Biochemist: An aspartate on a target loop sits among several strands of this 86-residue minibinder. The target is a DUF4258 domain-containing protein from Actinomycetes.

Target sequence: MCRTLVAGVEWTRSADKHGVPREDALYAMMHADVSSEIDGEPGEQTIVYVGHPHGQTERYLEVIAAHRPPRTIVIFHVMPLTGQFRYLLHEGEAQ

Starting binder: MKYVVLGRLKSVRAARRAMRILKDRGFDGLYKIEERPKGVNLLAWYEEDDDADALMMFVMDNEELPRAAKYVYVREVNGYPDNLEQ

Modelled complex:
């Protein structure tokens, strides 16, 4: 598949607030080094993704999305990786 | 309106301490403490979006509060949540 997933992806104003291009956030989510479920609203699954904005970089983004059945994804938090989710990179390491 | 979640604090006591620190700094939201399987969440609702954003940025910038909570985020919502246990 040559195109990124577009259908069912929604963006909040909060997701855009930190100046990260949406393409970079999508790349980080689609190619995440690690993801984890965090607490969110009933009726949806809230997942944090930690991944790079593109290839050939050591920089990370943190992206939080709510998955609403059947096919809606609401991206509500995007920014450069902060200390709050750095631990996921250590927990994602496996033998 | 928005609400702020300080997620997975270690205890109700830790959540009360975080709430006290925030109130002392002038963050006057509607607070709730919510026990979840993996920790205790402190939630704060604000009518003004800028107040919620300021709270989130304060928490991220304050070394003591980030160590108390595993994460912080903001969500947009259309109204106050249903009341839970008091």
């Amino acid at each position: 598949m040559c195109r990124t997933l577009v259908a069912g992806v929604e963006w909040t104003r909060s997701a855009d607030k930190h100046g990260v291009p949406r393409e970079d956030a999508l790349y980080a989510m689609m190619h995440a080094d690690v993801s984890s479920e965090i607490d969110g609203e009933p009726g949806e699954q809230t997942i944090v993704y930690v991944g790079h904005p593109h290839g050939q970089t050591e920089r990370y983004l943190e992206v939080i999305a709510a998955h609403r059945p059947p096919r809606t994804i609401v991206i509500f938090h995007v920014m450069p990786l902060t200390g709050q989710f750095r631990y996921l990179l250590h927990e994602g390491e496996a033998q | 309106m928005k609400y702020v979640v300080l997620g997975r604090l270690k205890s109700v006591r830790a959540a009360r301490r975080a709430m006290r620190i925030l109130k002392d700094r002038g963050f006057d939201g509607l607070y709730k403490i919510e026990e979840r399987p993996k920790g205790v969440n402190l939630l704060a609702w604000y009518e003004e979006d800028d107040d919620a954003d300021a709270l989130m940025m304060f928490v991220m910038d304050n070394e003591e509060l980030p160590r108390a909570a595993k994460y912080v985020y903001v969500r947009e919502v259309n109204g106050y949540p249903d009341n839970l246990e008091q």

Which residue is that, and how are the binder mutants judged?

Structural biologist: It is target D39, part of an acidic stretch from E37 to E44. All structures and effects here are computed, not measured, and come from comparing predicted interfaces. Each mutation is made on the running best, initially the starting binder.

Biochemist: What does Y71V do in strand 4?

Structural biologist: Predicted binding is far weaker. The tyrosine rests against target I38, Q84 and F85 and hydrogen-bonds to the D39 backbone. Valine has neither that reach nor a hydroxyl, which may be why the mutant cannot be placed reliably.

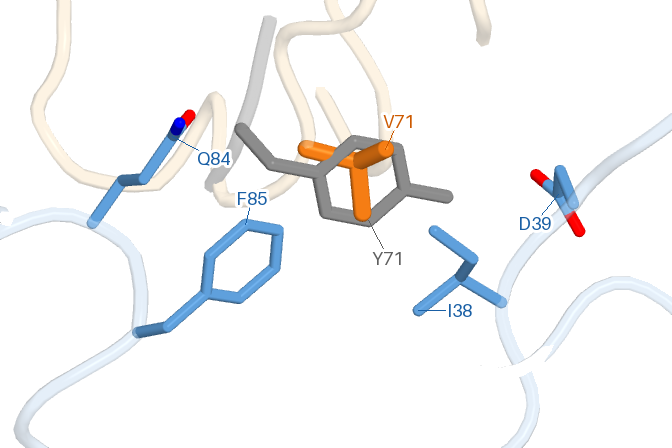
Y71V near target I38, D39, Q84 and F85, with the old side chain gray, the new one orange and target residues blue. In every panel, a dashed line is a polar contact in that particular model; the text counts only contacts that most of the models share.

Biochemist: And E76L, farther along that strand?

Structural biologist: It also weakens predicted binding greatly. The glutamate touches target T12 and hydrogen-bonds to the side chain and backbone of S14. Leucine's side chain cannot make those bonds, and no dependable pose emerges.

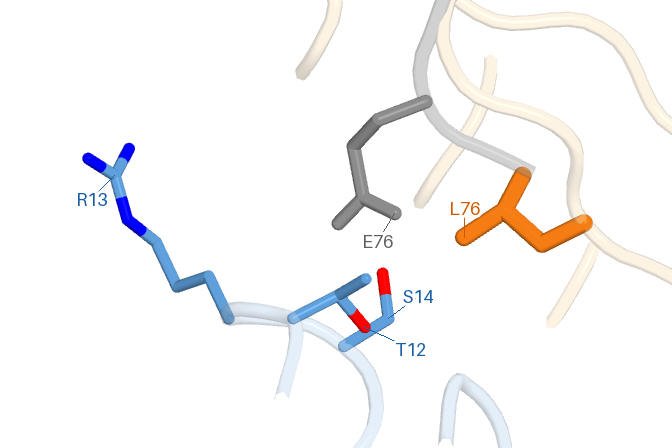
E76L, overlaid on the earlier pose, beside target T12, R13 and S14.

Biochemist: What about Y73I, between them?

Structural biologist: Much weaker predicted binding again. Binder Y73 covers target I38, I64 and F76 and hydrogen-bonds to the D39 backbone. The mutant's position is uncertain, suggesting that a smaller hydrophobic group cannot replace the ring.

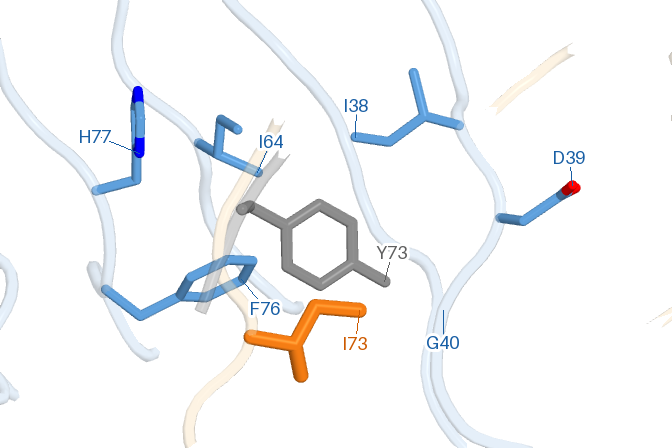
Y73I, overlaid on the earlier pose, with target I38, D39, I64 and F76.

Biochemist: How does the loop mutation G79Y fare?

Structural biologist: Predicted binding is far stronger, making this the running best. Glycine has no consistent contact, whereas tyrosine lies against target E41 and hydrogen-bonds to it. That apparently outweighs losing binder K2's bond to target S14 and binder Y71's packing against target Q84.

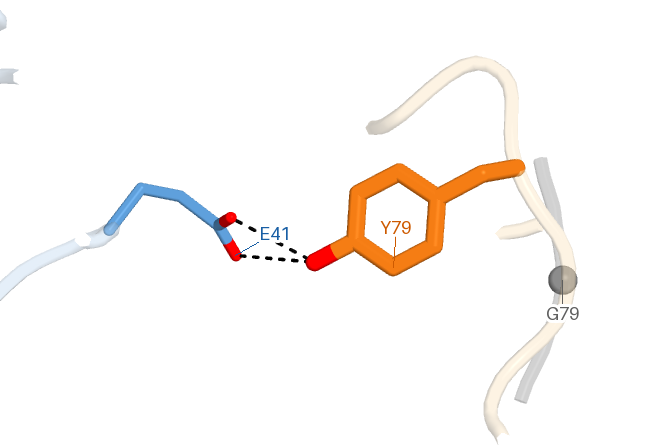
G79Y beside target E41.

Biochemist: What happens with R75K in strand 4?

Structural biologist: Predicted binding weakens. Both side chains form a salt bridge with target E44, touch F76 and sit near the positive R68. Contacts even appear elsewhere, but binder K2 also approaches the like-charged target K17. The contacts offer no clear explanation.

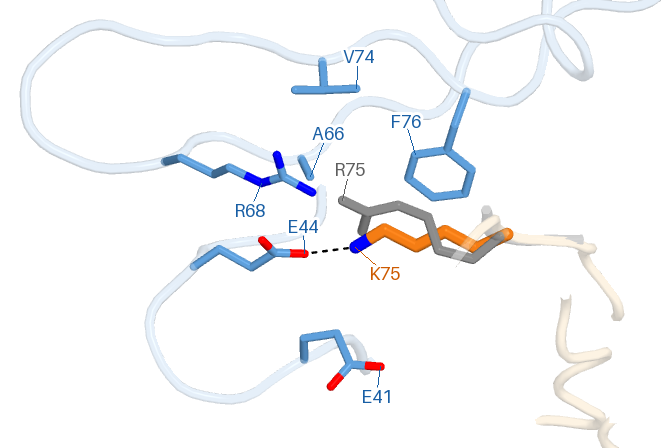
R75K among target E44, R68 and F76.

Biochemist: And M60L in helix 2?

Structural biologist: Predicted binding is essentially unchanged. Leucine keeps methionine's hydrophobic contact with target M79 and adds Q84, without evident benefit. The running best retains methionine.

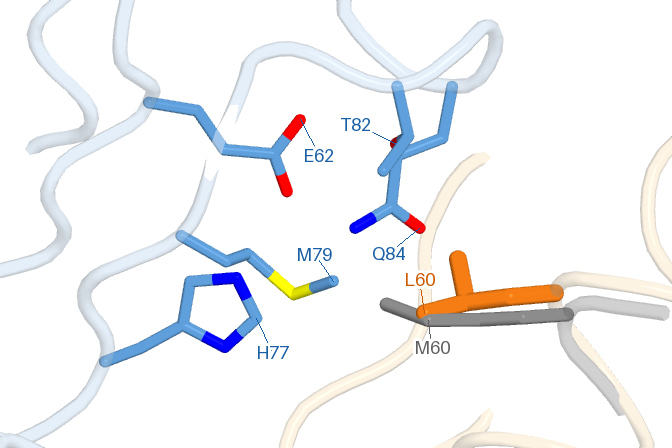
M60L near target M79, T82 and Q84.

Biochemist: What does Y71R give?

Structural biologist: Far weaker predicted binding, with no trustworthy placement. Arginine might seem suited to the acidic loop, but together with the valine result, this suggests that target I38 and F85 favor an aromatic partner.

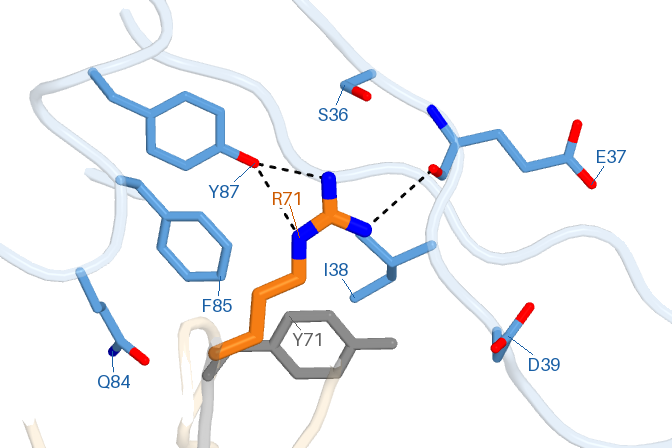
Y71R with target E37, I38, D39 and F85.

Biochemist: How about R36K in strand 2?

Structural biologist: Predicted binding stays about level, so arginine remains. Lysine still leans on target D39 but loses the hydrogen bond to the G40 backbone. A new bond from binder Y71 to target D39 may compensate.

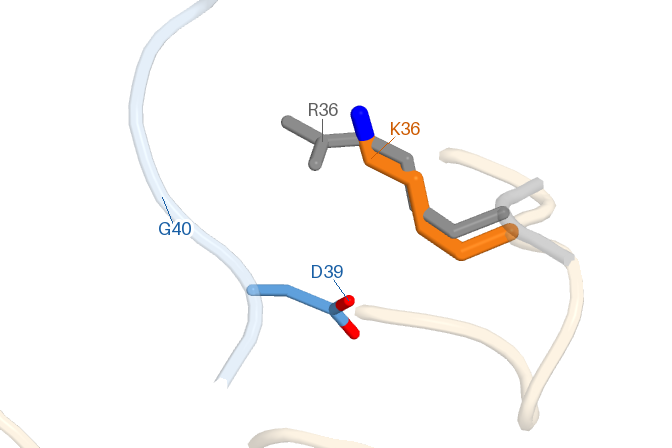
R36K beside target D39 and G40.

Biochemist: And V72A in strand 4?

Structural biologist: Predicted binding becomes much weaker. The backbone hydrogen bond to target Q84 survives, but binder D53 and M60 lose their packing against target K17 and M79, respectively. Valine's bulk may help hold helix 2 in position.

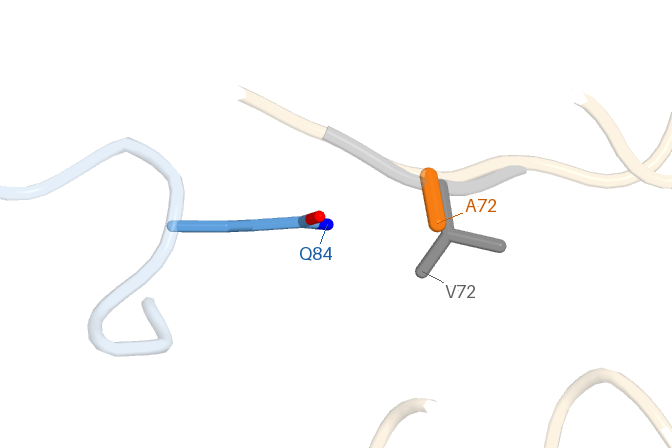
V72A beside target Q84.

Biochemist: What does V5R do in strand 1?

Structural biologist: It strengthens predicted binding and joins G79Y in the running best. Valine makes no lasting contact, while arginine reaches target D39 and G40, where its positive charge plausibly suits the acidic loop. Binder R36 also gains a salt bridge to target D39, and binder E76 a hydrogen bond to target T12.

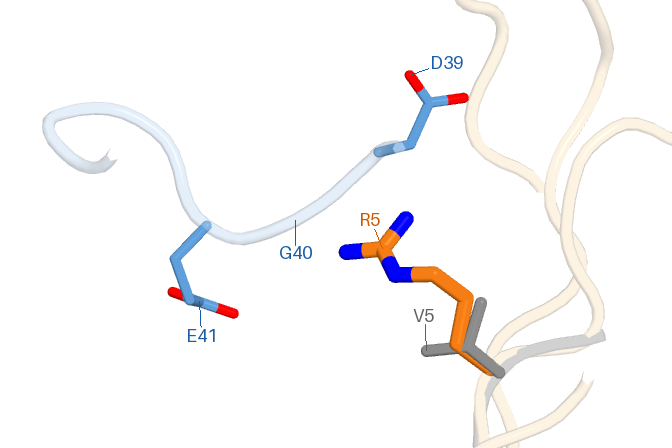
V5R near target D39, G40 and E41.

Biochemist: And K70N in strand 4?

Structural biologist: There is no appreciable change in predicted binding. Either residue only grazes target Q84, and lysine stays.

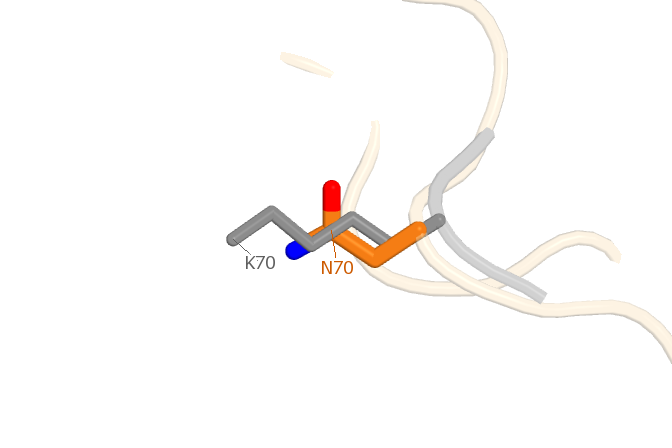
K70N, with no target residue near enough to draw.

Biochemist: What about a ring in helix 2, M60F?

Structural biologist: Predicted binding is about the same, and the mutation is not kept. Like leucine, phenylalanine retains target M79 and adds Q84. This position seems to tolerate different hydrophobic shapes.

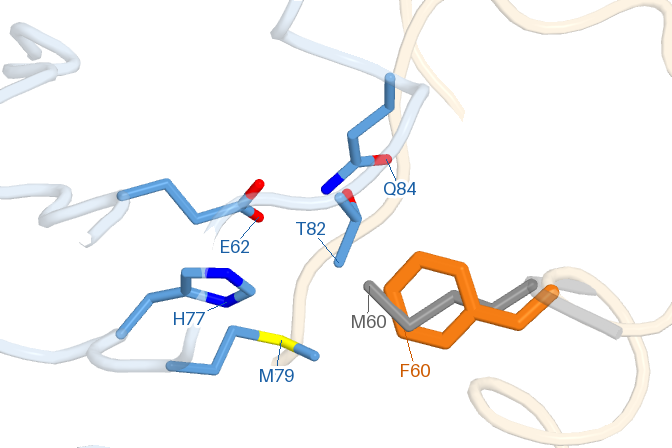
M60F near target M79, T82 and Q84.

Biochemist: How does D49E fare in the same helix?

Structural biologist: Predicted binding is weaker. Aspartate forms a salt bridge with target R13. The longer glutamate still touches R13 but trades that bridge for a hydrogen bond to target S14, while binder E76 loses its bonds to target T12 and S14. The acids may compete for the serine, and a new bridge from binder D50 to target K17 apparently cannot compensate.

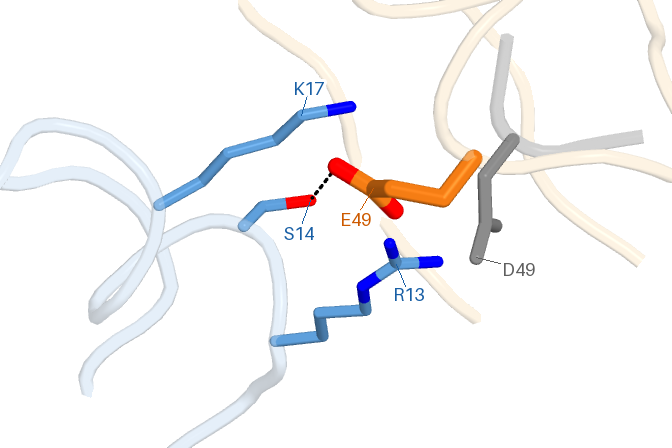
D49E with target R13, S14 and K17.

Biochemist: What happens with E76H?

Structural biologist: The mutant is predicted to bind far more weakly. Histidine touches target T12 and S14 without glutamate's hydrogen bonds, and binder R5 and R36 lose packing against the target's D39 loop. Alongside E76L, this points to a need for the carboxylate as a hydrogen-bond acceptor.

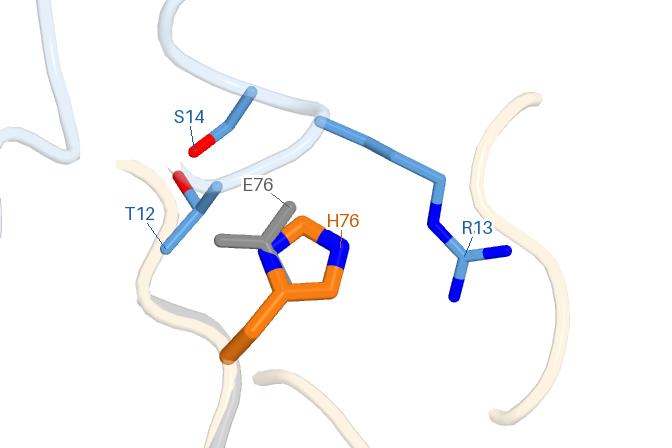
E76H beside target T12, R13 and S14.

Biochemist: And V72N?

Structural biologist: Predicted binding weakens sharply. The backbone bond to target Q84 persists, yet binder R5, D49 and M60 lose packing against target G40, R13 and M79, respectively. Asparagine is polar and less suited to a strand, so it may support the binder's shape poorly.

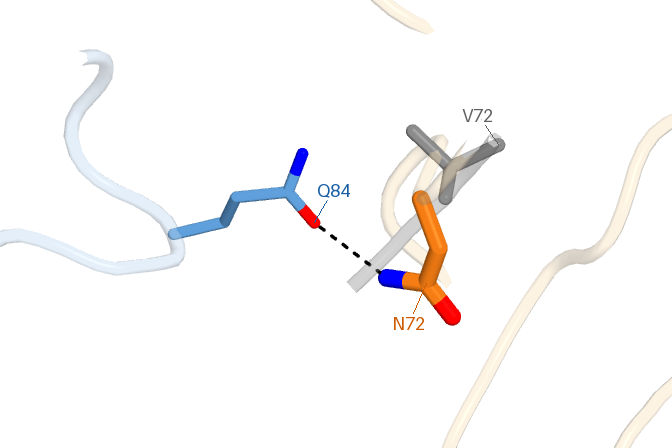
V72N beside target Q84.

Biochemist: What does P66M do in helix 3?

Structural biologist: Predicted binding is stronger, and the mutation enters the running best. Proline has no stable contact, whereas the longer, flexible methionine settles against target Q84. Binder K70 also meets target Y87, although binder R36 loses its salt bridge to target D39. The added packing may explain the gain, as might freeing the helix from proline.

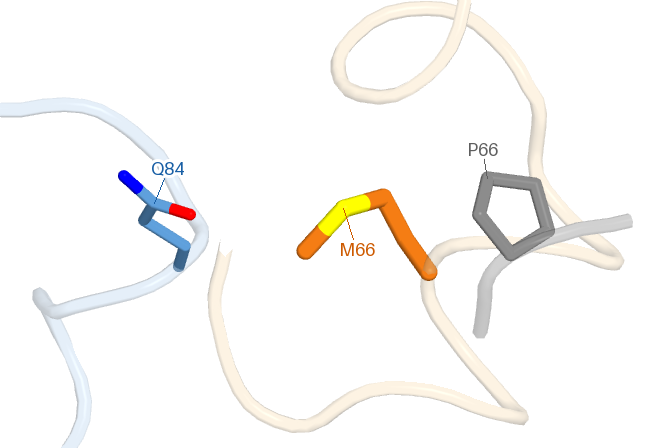
P66M near target Q84, with the old binder overlaid on the new pose.

Biochemist: How about R75I?

Structural biologist: That gives weaker predicted binding. Isoleucine keeps the contact with target F76 but cannot form the salt bridge to E44, and binder E76 loses hydrogen bonds to target T12 and the S14 backbone. Since lysine keeps the bridge and also falls short, arginine's reach or shape probably matters beyond its charge.

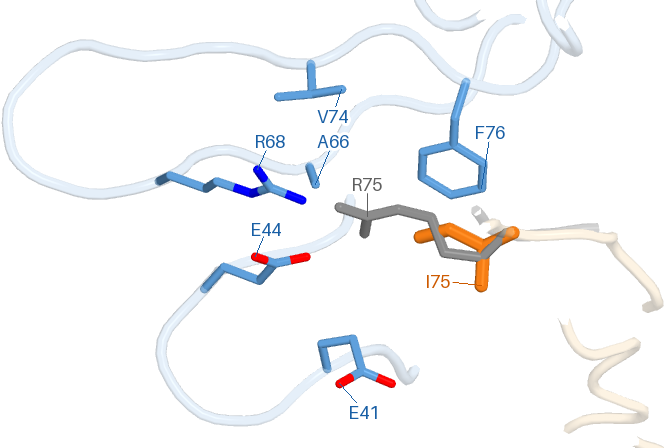
R75I among target E44, R68 and F76.

Biochemist: And V72T?

Structural biologist: Predicted binding is far weaker. The backbone bond to target Q84 remains, but despite some new contacts elsewhere, binder R5 and N41 lose packing against target D39, and binder R8 loses its bond to the target E37 backbone. Threonine nearly matches valine's shape, so with alanine and asparagine it suggests that both bulk and nonpolar character count here.

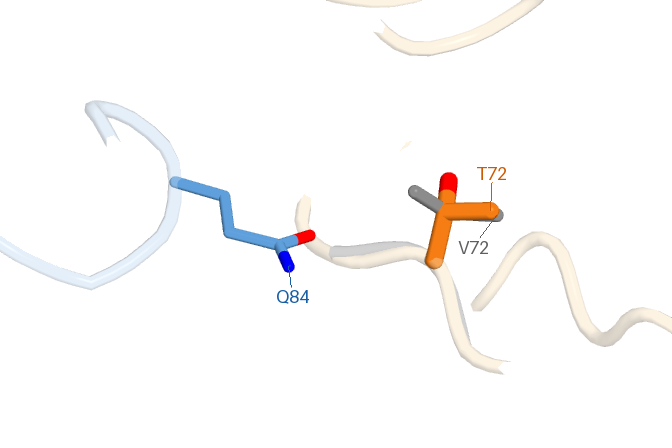
V72T beside target Q84.

Biochemist: Which design ranks highest overall?

Structural biologist: V5R+P66M+G79Y, with a confidently modelled interface and far stronger predicted binding than the start.

Its sequence: MKYVRLGRLKSVRAARRAMRILKDRGFDGLYKIEERPKGVNLLAWYEEDDDADALMMFVMDNEELMRAAKYVYVREVNYYPDNLEQ

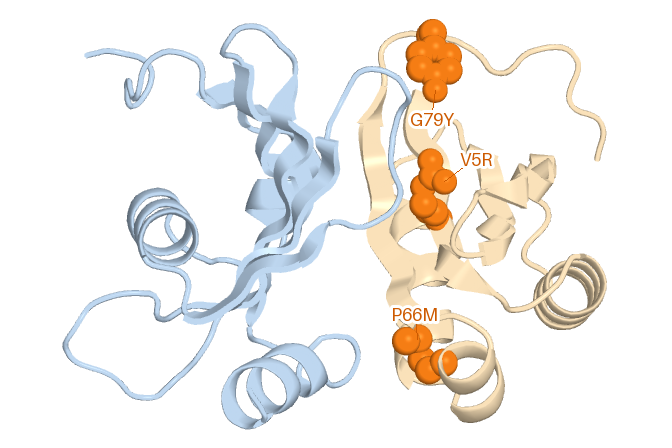
The whole final complex, with the target pale blue, the binder pale orange and the side chains of V5R+P66M+G79Y as orange spheres.

Biochemist: So what does this target want from a binder?

Structural biologist: The predictions favor an interface built on binder strand 4. Tyrosines at 71 and 73 cover the hydrophobic patch around target I38 and bond to the D39 backbone. Arginine at 75 pairs with target E44, glutamate at 76 accepts hydrogen bonds from target T12 and S14, and valine at 72 seems to support the arrangement.

Around that core, they favor side chains long enough to reach the target: arginine at 5 for target D39 and G40, tyrosine at 79 for target E41, and methionine at 66 for target Q84. At binder position 49, the shorter aspartate is preferred opposite target R13. Binder position 60 accepts methionine, leucine or phenylalanine, 36 tolerates lysine, and 70 tolerates asparagine.

They argue against removing the strand 4 rings, replacing binder R75 or E76, lengthening binder D49, or making position 72 smaller or polar, even when the mutation looks conservative.